# Mutating an antibody Fv against a HicB-like antitoxin

The target was a bacterial protein containing a HicB-like antitoxin domain.

Target sequence: MHAVNTLEFDPMRQVVISRGESGYWIAECPSLPGCVSQGLTREEAIRNIKAAIALFIETLKDDGLAVPDDTFETTVIAV

Starting Fv, numbered sequentially along each chain: VH: QVQLQESGGGLVNLGGSMTLSCVASGFKSPNGFTSWVRQTPEKTLELVAAIRGKRSHTYYPDTLKGRVTISRDNAKKTLYLQMSSLNFEDTALYYCARLNILTGALGYWGQGTTVTVSS VL: DIELTQSPPSLPVSLGDQVSISCRSSQSLLSFSGINFLHWYLQKPGQSPKLVIYKASNRASGVPDRFSGSGSGTDFTLKISRVAAEDLGLYFCSQSFNNRETFGSGTKLEIK

Modelled complex:
């Protein structure tokens, strides 16, 4: 949640961030199929996926398509 | 029914400038991801410029930065490509193309407009 | 950035043949959620490119089932099981990772 100190909640989407094969950082929003970005640094990949998510949602709405909810859950388990 | 129609091509002198237009119809919004893609005489395809979102985020390949500009006039439903300092490598068939968000691919293409750079 | 190596550059065929076209990417096009950002287009003479396969294996609307796409990561294949006259033309693979489209160099499918 990015707006905790304002007592309001911004829309939140879970993002997966990983290091790609060529040294780039890859960010993906799993709740928006096809929404992926990359960056030379982790911070750049985060900035790019934020912009990509916003544009992806805007495009869905503009095309009259449903915006999927983020129903993902993250759980850490011992193996 | 969606349609893209390019215009503004033609013969242009080495070092000159020109502006291409793409009129879009049938789309619900003018703000979709839209690109100029050119096809060289050798038939290779390359992205020239892209624009997306209501804030008009743009992208240019590094090799073209500084001499191409993509823009959009929403009232006219028209996409523009301004090119300057034209050289022989800019001779190509220029397509306007638009992303289909469901496929993730350029699903809508115009018929293209030809630019020929001569001396 | 992402280079696509397409082969062969020319593919002479007889109608009814089964053919395959290869596309290799310089980096993986597979996302965490299992999506491959690899697409195939057909450009018939005098026409603009038309989408045939998207996301590696999905046929675009109106594309007959003799077309199939396969592969994942860096290696992709377009197969046509019974080449018809309307299938002739120039085929391109393309990647859309990070909305910075690049294209393979093309494969011309033509009659022997």

Every structure here, and every gain, loss or tie in binding, was computed rather than measured.

## The target's strands and the VL loops

Trial 1 changed VH arginine 52 to asparagine and VL phenylalanine 32 to leucine: no clear predicted effect. VH Asn52 stayed against target Leu55 and added a hydrogen bond to Glu58, while VL Leu32 kept target Val16 and Glu28 and reached Ser18. The extra contacts brought no advantage, so the starting design remained the parent sequence.

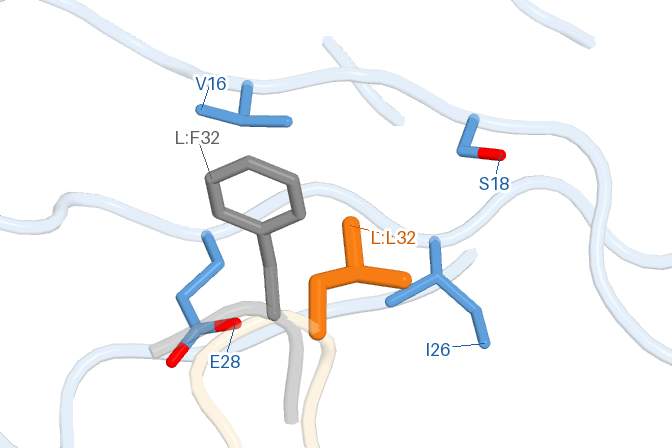
VL phenylalanine 32 to leucine, old side chain gray and new orange, with target Val16, Ser18, Ile26 and Glu28 in blue. Only one of the repeated predictions is pictured each time, with dashes for its possible hydrogen bonds; the description keeps to bonds found in a majority of the models.

In trial 2, the binder carrying VL phenylalanine 32 to tryptophan and VL phenylalanine 97 to tyrosine bound, computationally, about as well as the parent sequence. Both aromatics preserved the old contacts, and VL Trp32 also touched target Pro30. Neither was kept.

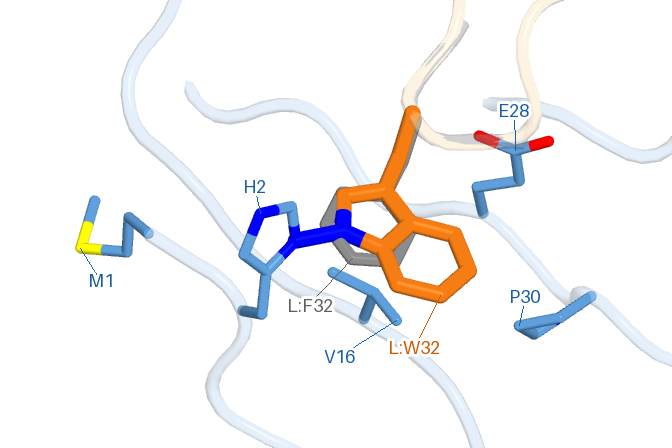
VL phenylalanine 32 to tryptophan, with target Val16, Glu28 and Pro30.

Carrying VH phenylalanine 33 to asparagine and VL phenylalanine 97 to tryptophan, the trial 3 binder improved in predicted binding. VL Trp97 still lay against target Ile26 and Val36 but now hydrogen-bonded to Gln38, which a phenylalanine ring cannot do. VH Asn33 grazed target Leu55 and Thr59, where its predecessor had made no lasting contact. Either could have helped, and both entered the parent sequence.

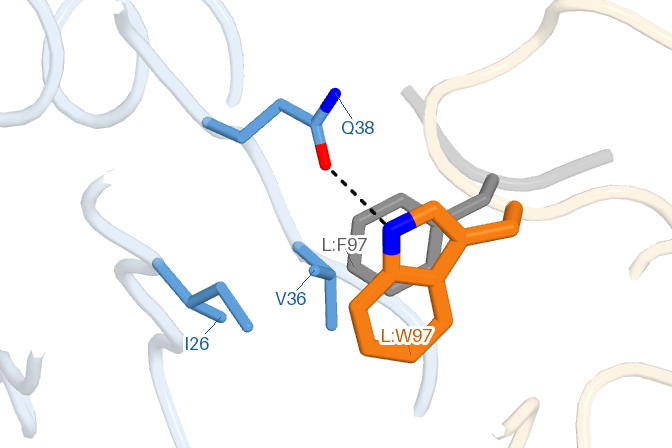
VL phenylalanine 97 to tryptophan, with target Ile26, Val36 and Gln38.

In trial 4, with VL serine 31 to proline and VL serine 33 to arginine, modelled engagement faded sharply. Both serines had hydrogen-bonded to target Glu28. The variant could not be placed reliably, so blaming the loss of two hydroxyls beside that carboxylate was only an inference.

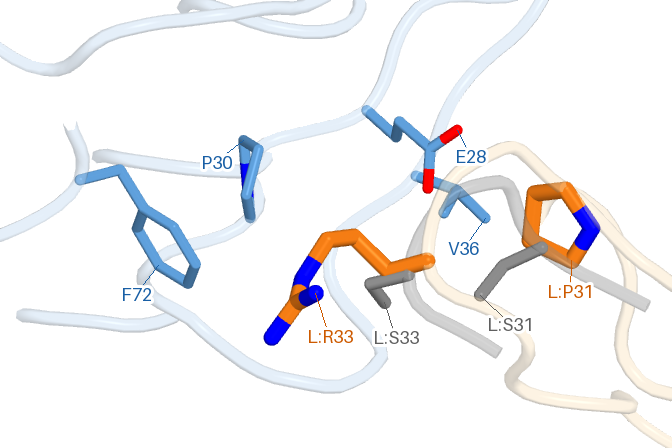
VL serine 31 to proline and serine 33 to arginine, with target Glu28, Pro30 and Val36.

In trial 5, VL serine 33 to threonine and VL phenylalanine 37 to tyrosine weakened predicted binding. VL Thr33 preserved the bonds to target Glu28, while VL Tyr37 kept its packing and added bonds to target Glu28 and the Gly34 backbone. These contacts did not explain the decline.

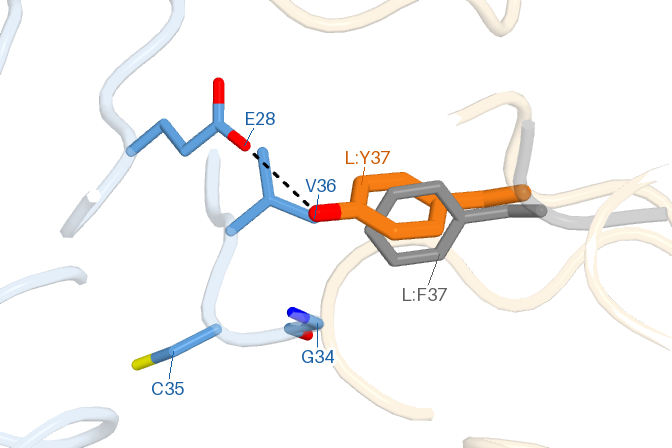
VL phenylalanine 37 to tyrosine, with target Glu28, Gly34 and Val36.

## The target's helix and the VH loops

Trial 6 changed VH arginine 52 to isoleucine and VL asparagine 98 to aspartate: strongly unfavorable in the prediction. VH Ile52 lost the arginine's contact with target Leu55, and nearby VH Lys54 let go of target Glu58. VL Asp98 still rested on target Gln38, suggesting that the damage lay mainly along the helix.

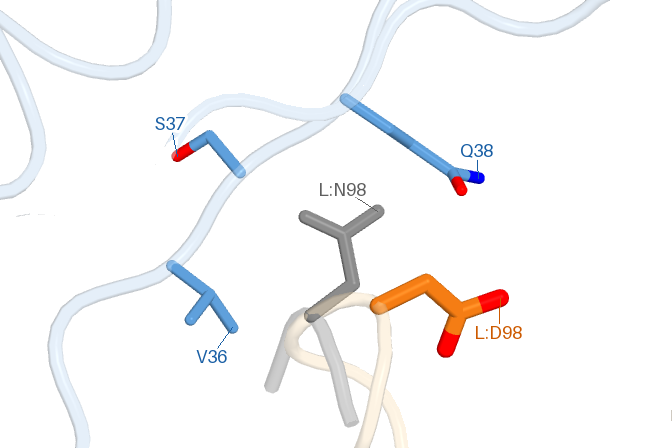
VL asparagine 98 to aspartate, with target Val36, Ser37 and Gln38.

In trial 7, the binder with VH arginine 52 to histidine and VH leucine 102 to isoleucine was computed to bind less well than the parent sequence. VH Ile102 still met target Leu65, but VH His52 only brushed target Leu55, perhaps fitting it less well than arginine's flexible chain.

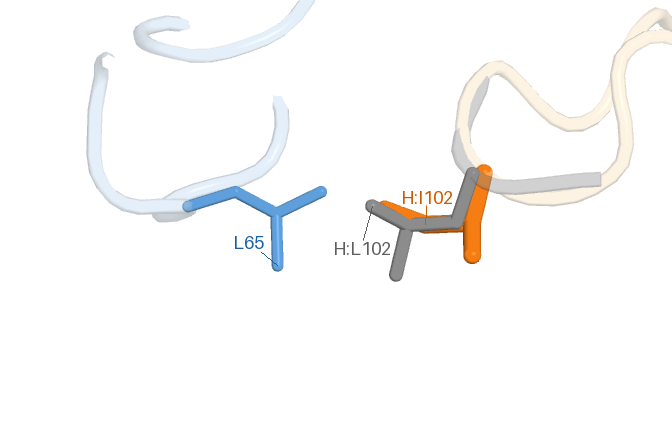
VH leucine 102 to isoleucine, with target Leu65.

Carrying VH isoleucine 101 to valine and VL phenylalanine 32 to histidine, the trial 8 binder was impaired in predicted binding. One carbon shorter, VH Val101 kept target Phe56 and Thr59 but missed Leu60. VL His32 gained a hydrogen bond to target Ser18, which may not have repaid the lost hydrophobic packing.

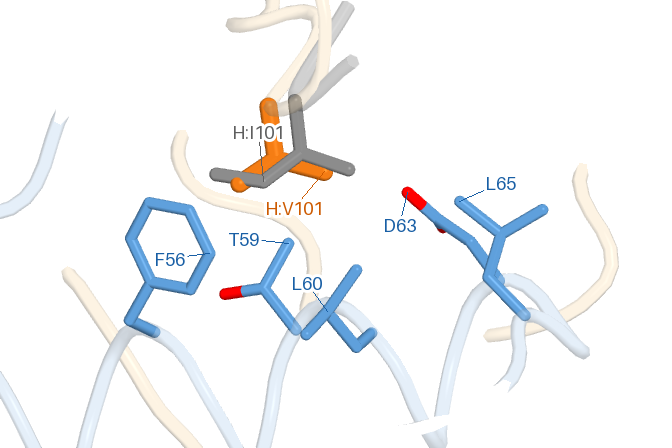
VH isoleucine 101 to valine, with target Phe56, Thr59 and Leu60.

In trial 9, with VH lysine 28 to arginine and VH histidine 57 to isoleucine, modelled engagement intensified. The lysine had touched target Asp63, and VH Arg28 reached Gly64 as well, its broad cationic tip plausibly suiting the acidic end of the helix. VH position 57 made no consistent contact before or after, though an indirect effect remained possible. Both mutations were carried forward.

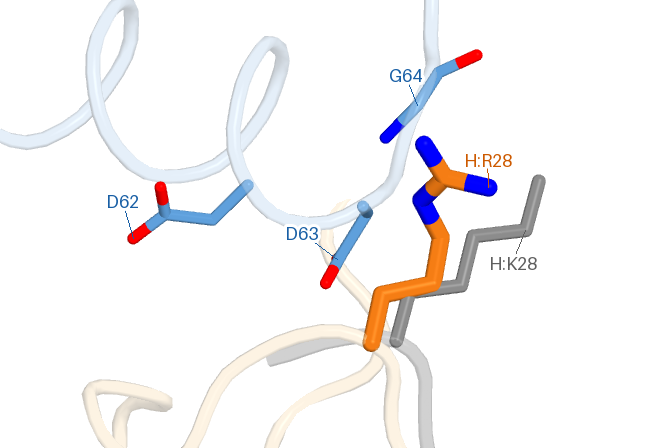
VH lysine 28 to arginine, with target Asp62, Asp63 and Gly64.

## The helix end and the surface around target Glu28

In trial 10, VH arginine 28 to lysine and VL tryptophan 97 to phenylalanine, both reversions, weakened predicted binding. VH Lys28 only skimmed target Asp62 and Asp63, and VL Phe97 lacked the hydrogen bond to target Gln38. VH Ile101 also lost target Leu60, and a new salt bridge from VH Lys54 to target Asp62 apparently did not compensate.

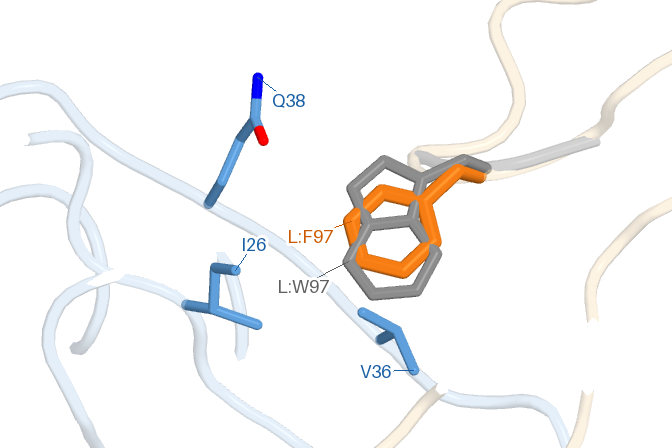
VL tryptophan 97 to phenylalanine, with target Ile26, Val36 and Gln38.

Trial 11 changed VL serine 28 to aspartate and VL serine 31 to valine: computationally unfavorable. Replacing a serine without regular contacts, VL Asp28 brought a negative charge near target Glu21. VL Val31 traded a hydrogen bond to target Glu28 for packing against Glu28 and Val36. Repulsion and the missing hydroxyl were both plausible costs.

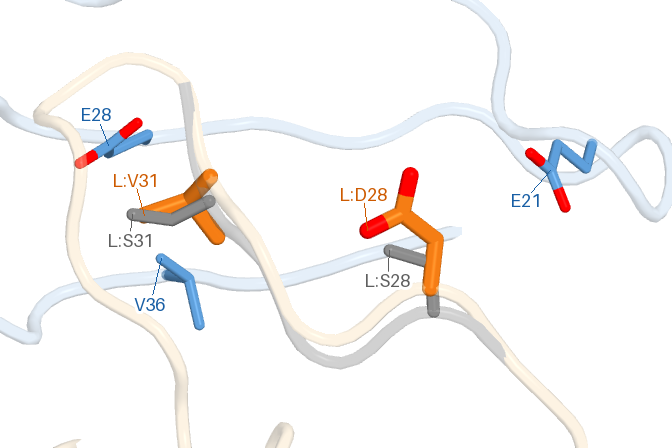
VL serine 28 to aspartate and serine 31 to valine, with target Glu21, Glu28 and Val36.

In trial 12, the binder carrying VH arginine 28 to tyrosine and VH glycine 53 to proline was computed to bind far less well than the parent sequence. No trustworthy arrangement of the complex emerged. Tyrosine removed a positive charge near target Asp63, and proline may have distorted the loop where glycine had lightly met target Leu55 and Glu58.

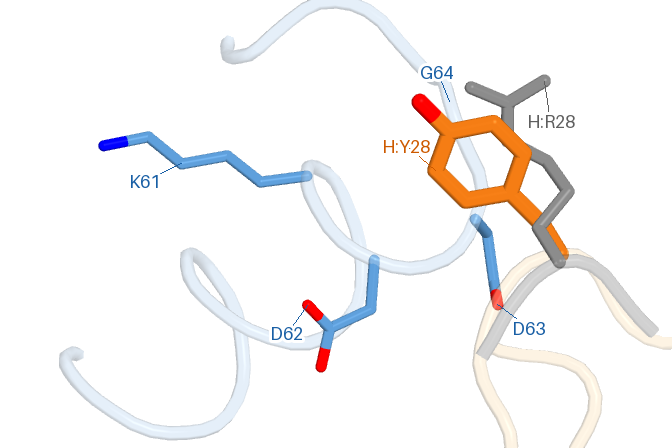
VH arginine 28 to tyrosine, with target Lys61, Asp62, Asp63 and Gly64.

Carrying VH arginine 52 to tyrosine and VL serine 31 to threonine, the trial 13 binder was poorer in predicted binding. VH Tyr52 retained target Leu55, and VL Thr31 kept the bond to target Glu28 while touching Val36. Apart from VL Asn98 leaving target Gln38, the contacts offered little explanation.

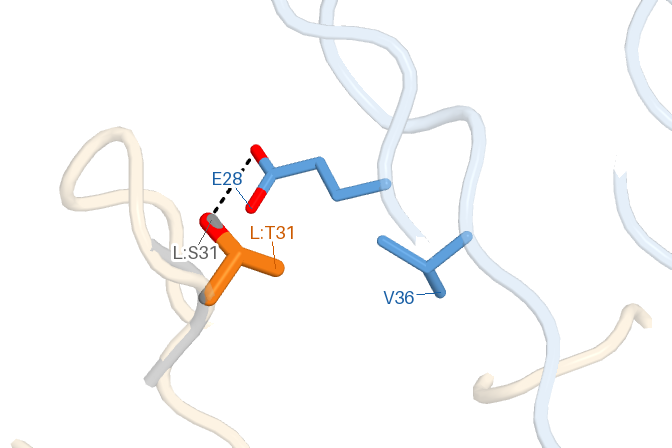
VL serine 31 to threonine, with target Glu28 and Val36.

In trial 14, with VH asparagine 33 to tyrosine and VL serine 33 to asparagine, modelled engagement fell steeply. VL Asn33 gave up both hydrogen bonds to target Glu28 for one to the Pro30 backbone, probably a poor exchange. VH Tyr33 also lost the asparagine's faint contact with the target helix.

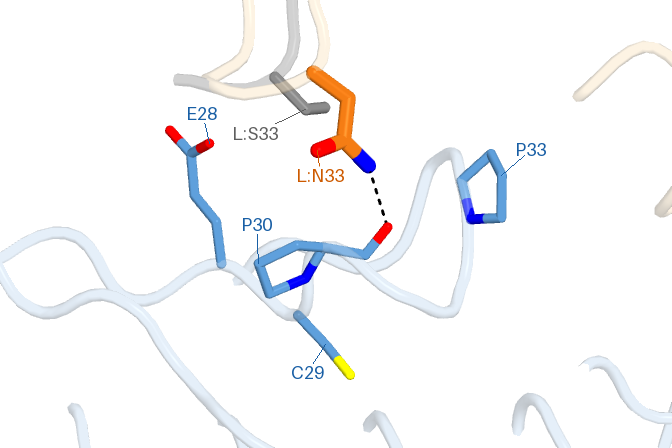
VL serine 33 to asparagine, with target Glu28, Pro30 and Pro33.

In trial 15, VH arginine 28 to phenylalanine and VH asparagine 33 to threonine reduced predicted binding. Neither new residue held on to the target, and VH Ile101 slipped off target Leu60. A neutral ring seemed an inadequate substitute for arginine beside target Asp63 and Gly64.

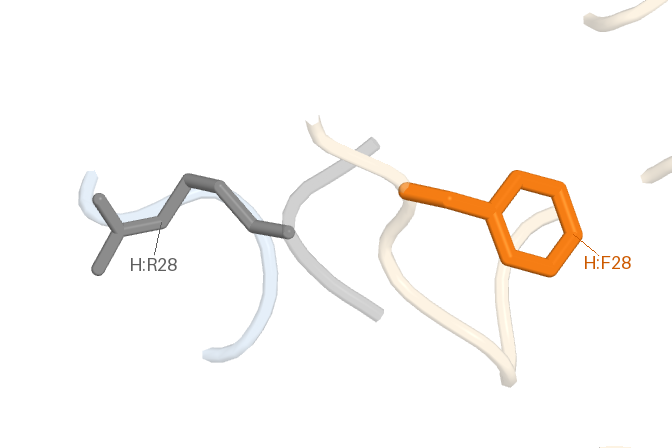
VH arginine 28 to phenylalanine, with the old binder laid onto the new pose and no target residue near enough to draw.

## The CDR3 loops

Trial 16 changed VH leucine 99 to phenylalanine and VH glycine 104 to methionine: favorable in the prediction. Where glycine had made no stable contact, VH Met104 settled against target Gly34 and Phe56, apparently filling space between a loop and the helix. VH position 99 stayed off the target, so any contribution was presumably indirect. VH Arg28 also gained a hydrogen bond to the backbone of target Asp62. Both mutations joined the parent sequence.

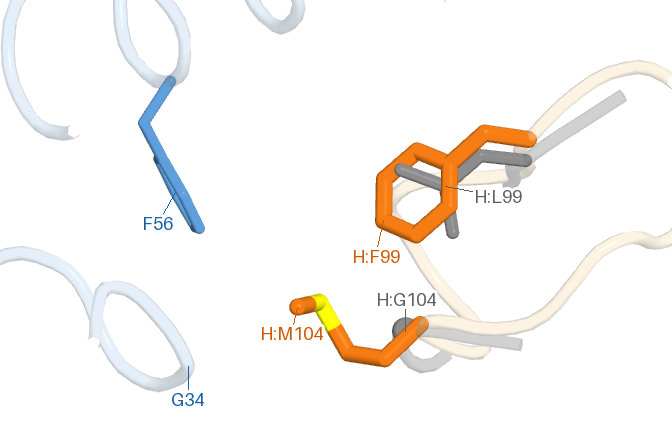
VH leucine 99 to phenylalanine and glycine 104 to methionine, with target Gly34 and Phe56.

In trial 17, the binder carrying VL tryptophan 97 to phenylalanine and VL asparagine 98 to aspartate was computed to bind comparably to the parent sequence. VL Phe97 lost target Ile26 and the hydrogen bond to Gln38, while VL Asp98 gained a bond to target Ser37. The effects may have cancelled, and neither mutation was kept.

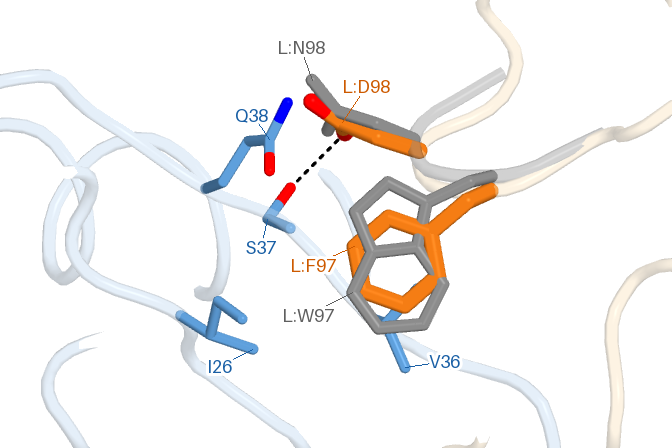
VL tryptophan 97 to phenylalanine and asparagine 98 to aspartate, with target Ile26, Val36, Ser37 and Gln38.

## The whole interface

The best design came from trial 16 and carried VH Arg28, Asn33, Ile57, Phe99 and Met104 with VL Trp97. It was predicted to bind far better than the start, with moderate confidence in the modelled interface.

Best sequence: VH: QVQLQESGGGLVNLGGSMTLSCVASGFRSPNGNTSWVRQTPEKTLELVAAIRGKRSITYYPDTLKGRVTISRDNAKKTLYLQMSSLNFEDTALYYCARFNILTMALGYWGQGTTVTVSS VL: DIELTQSPPSLPVSLGDQVSISCRSSQSLLSFSGINFLHWYLQKPGQSPKLVIYKASNRASGVPDRFSGSGSGTDFTLKISRVAAEDLGLYFCSQSWNNRETFGSGTKLEIK

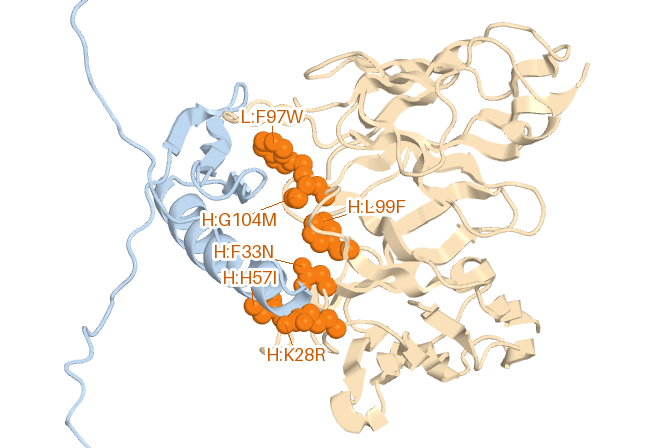
The final complex, with the target pale blue, the binder pale orange and side chains that differ from the start as orange spheres.

Along the target helix, the predictions favored arginine at VH 28 beside target Asp62 and Asp63, and hydrophobic VH Ile101, Leu102 and Met104 over target Phe56, Leu60 and Leu65. At VH 52, facing target Leu55, only the asparagine variant matched arginine.

On the strands, they favored serines at VL 31 and 33 near target Glu28, although only VL Ser33 still bonded to it in the final model. Target Val36 suited aromatic partners, VL Phe37 and Trp97, while VL 32 accepted phenylalanine, leucine or tryptophan against target Val16.

Because mutations came in pairs, these preferences remained inferences. The predictions argued against replacing those two serines, shortening VH Ile101, putting an aromatic at VH 28 or proline at VH 53, and placing an acid near target Glu21.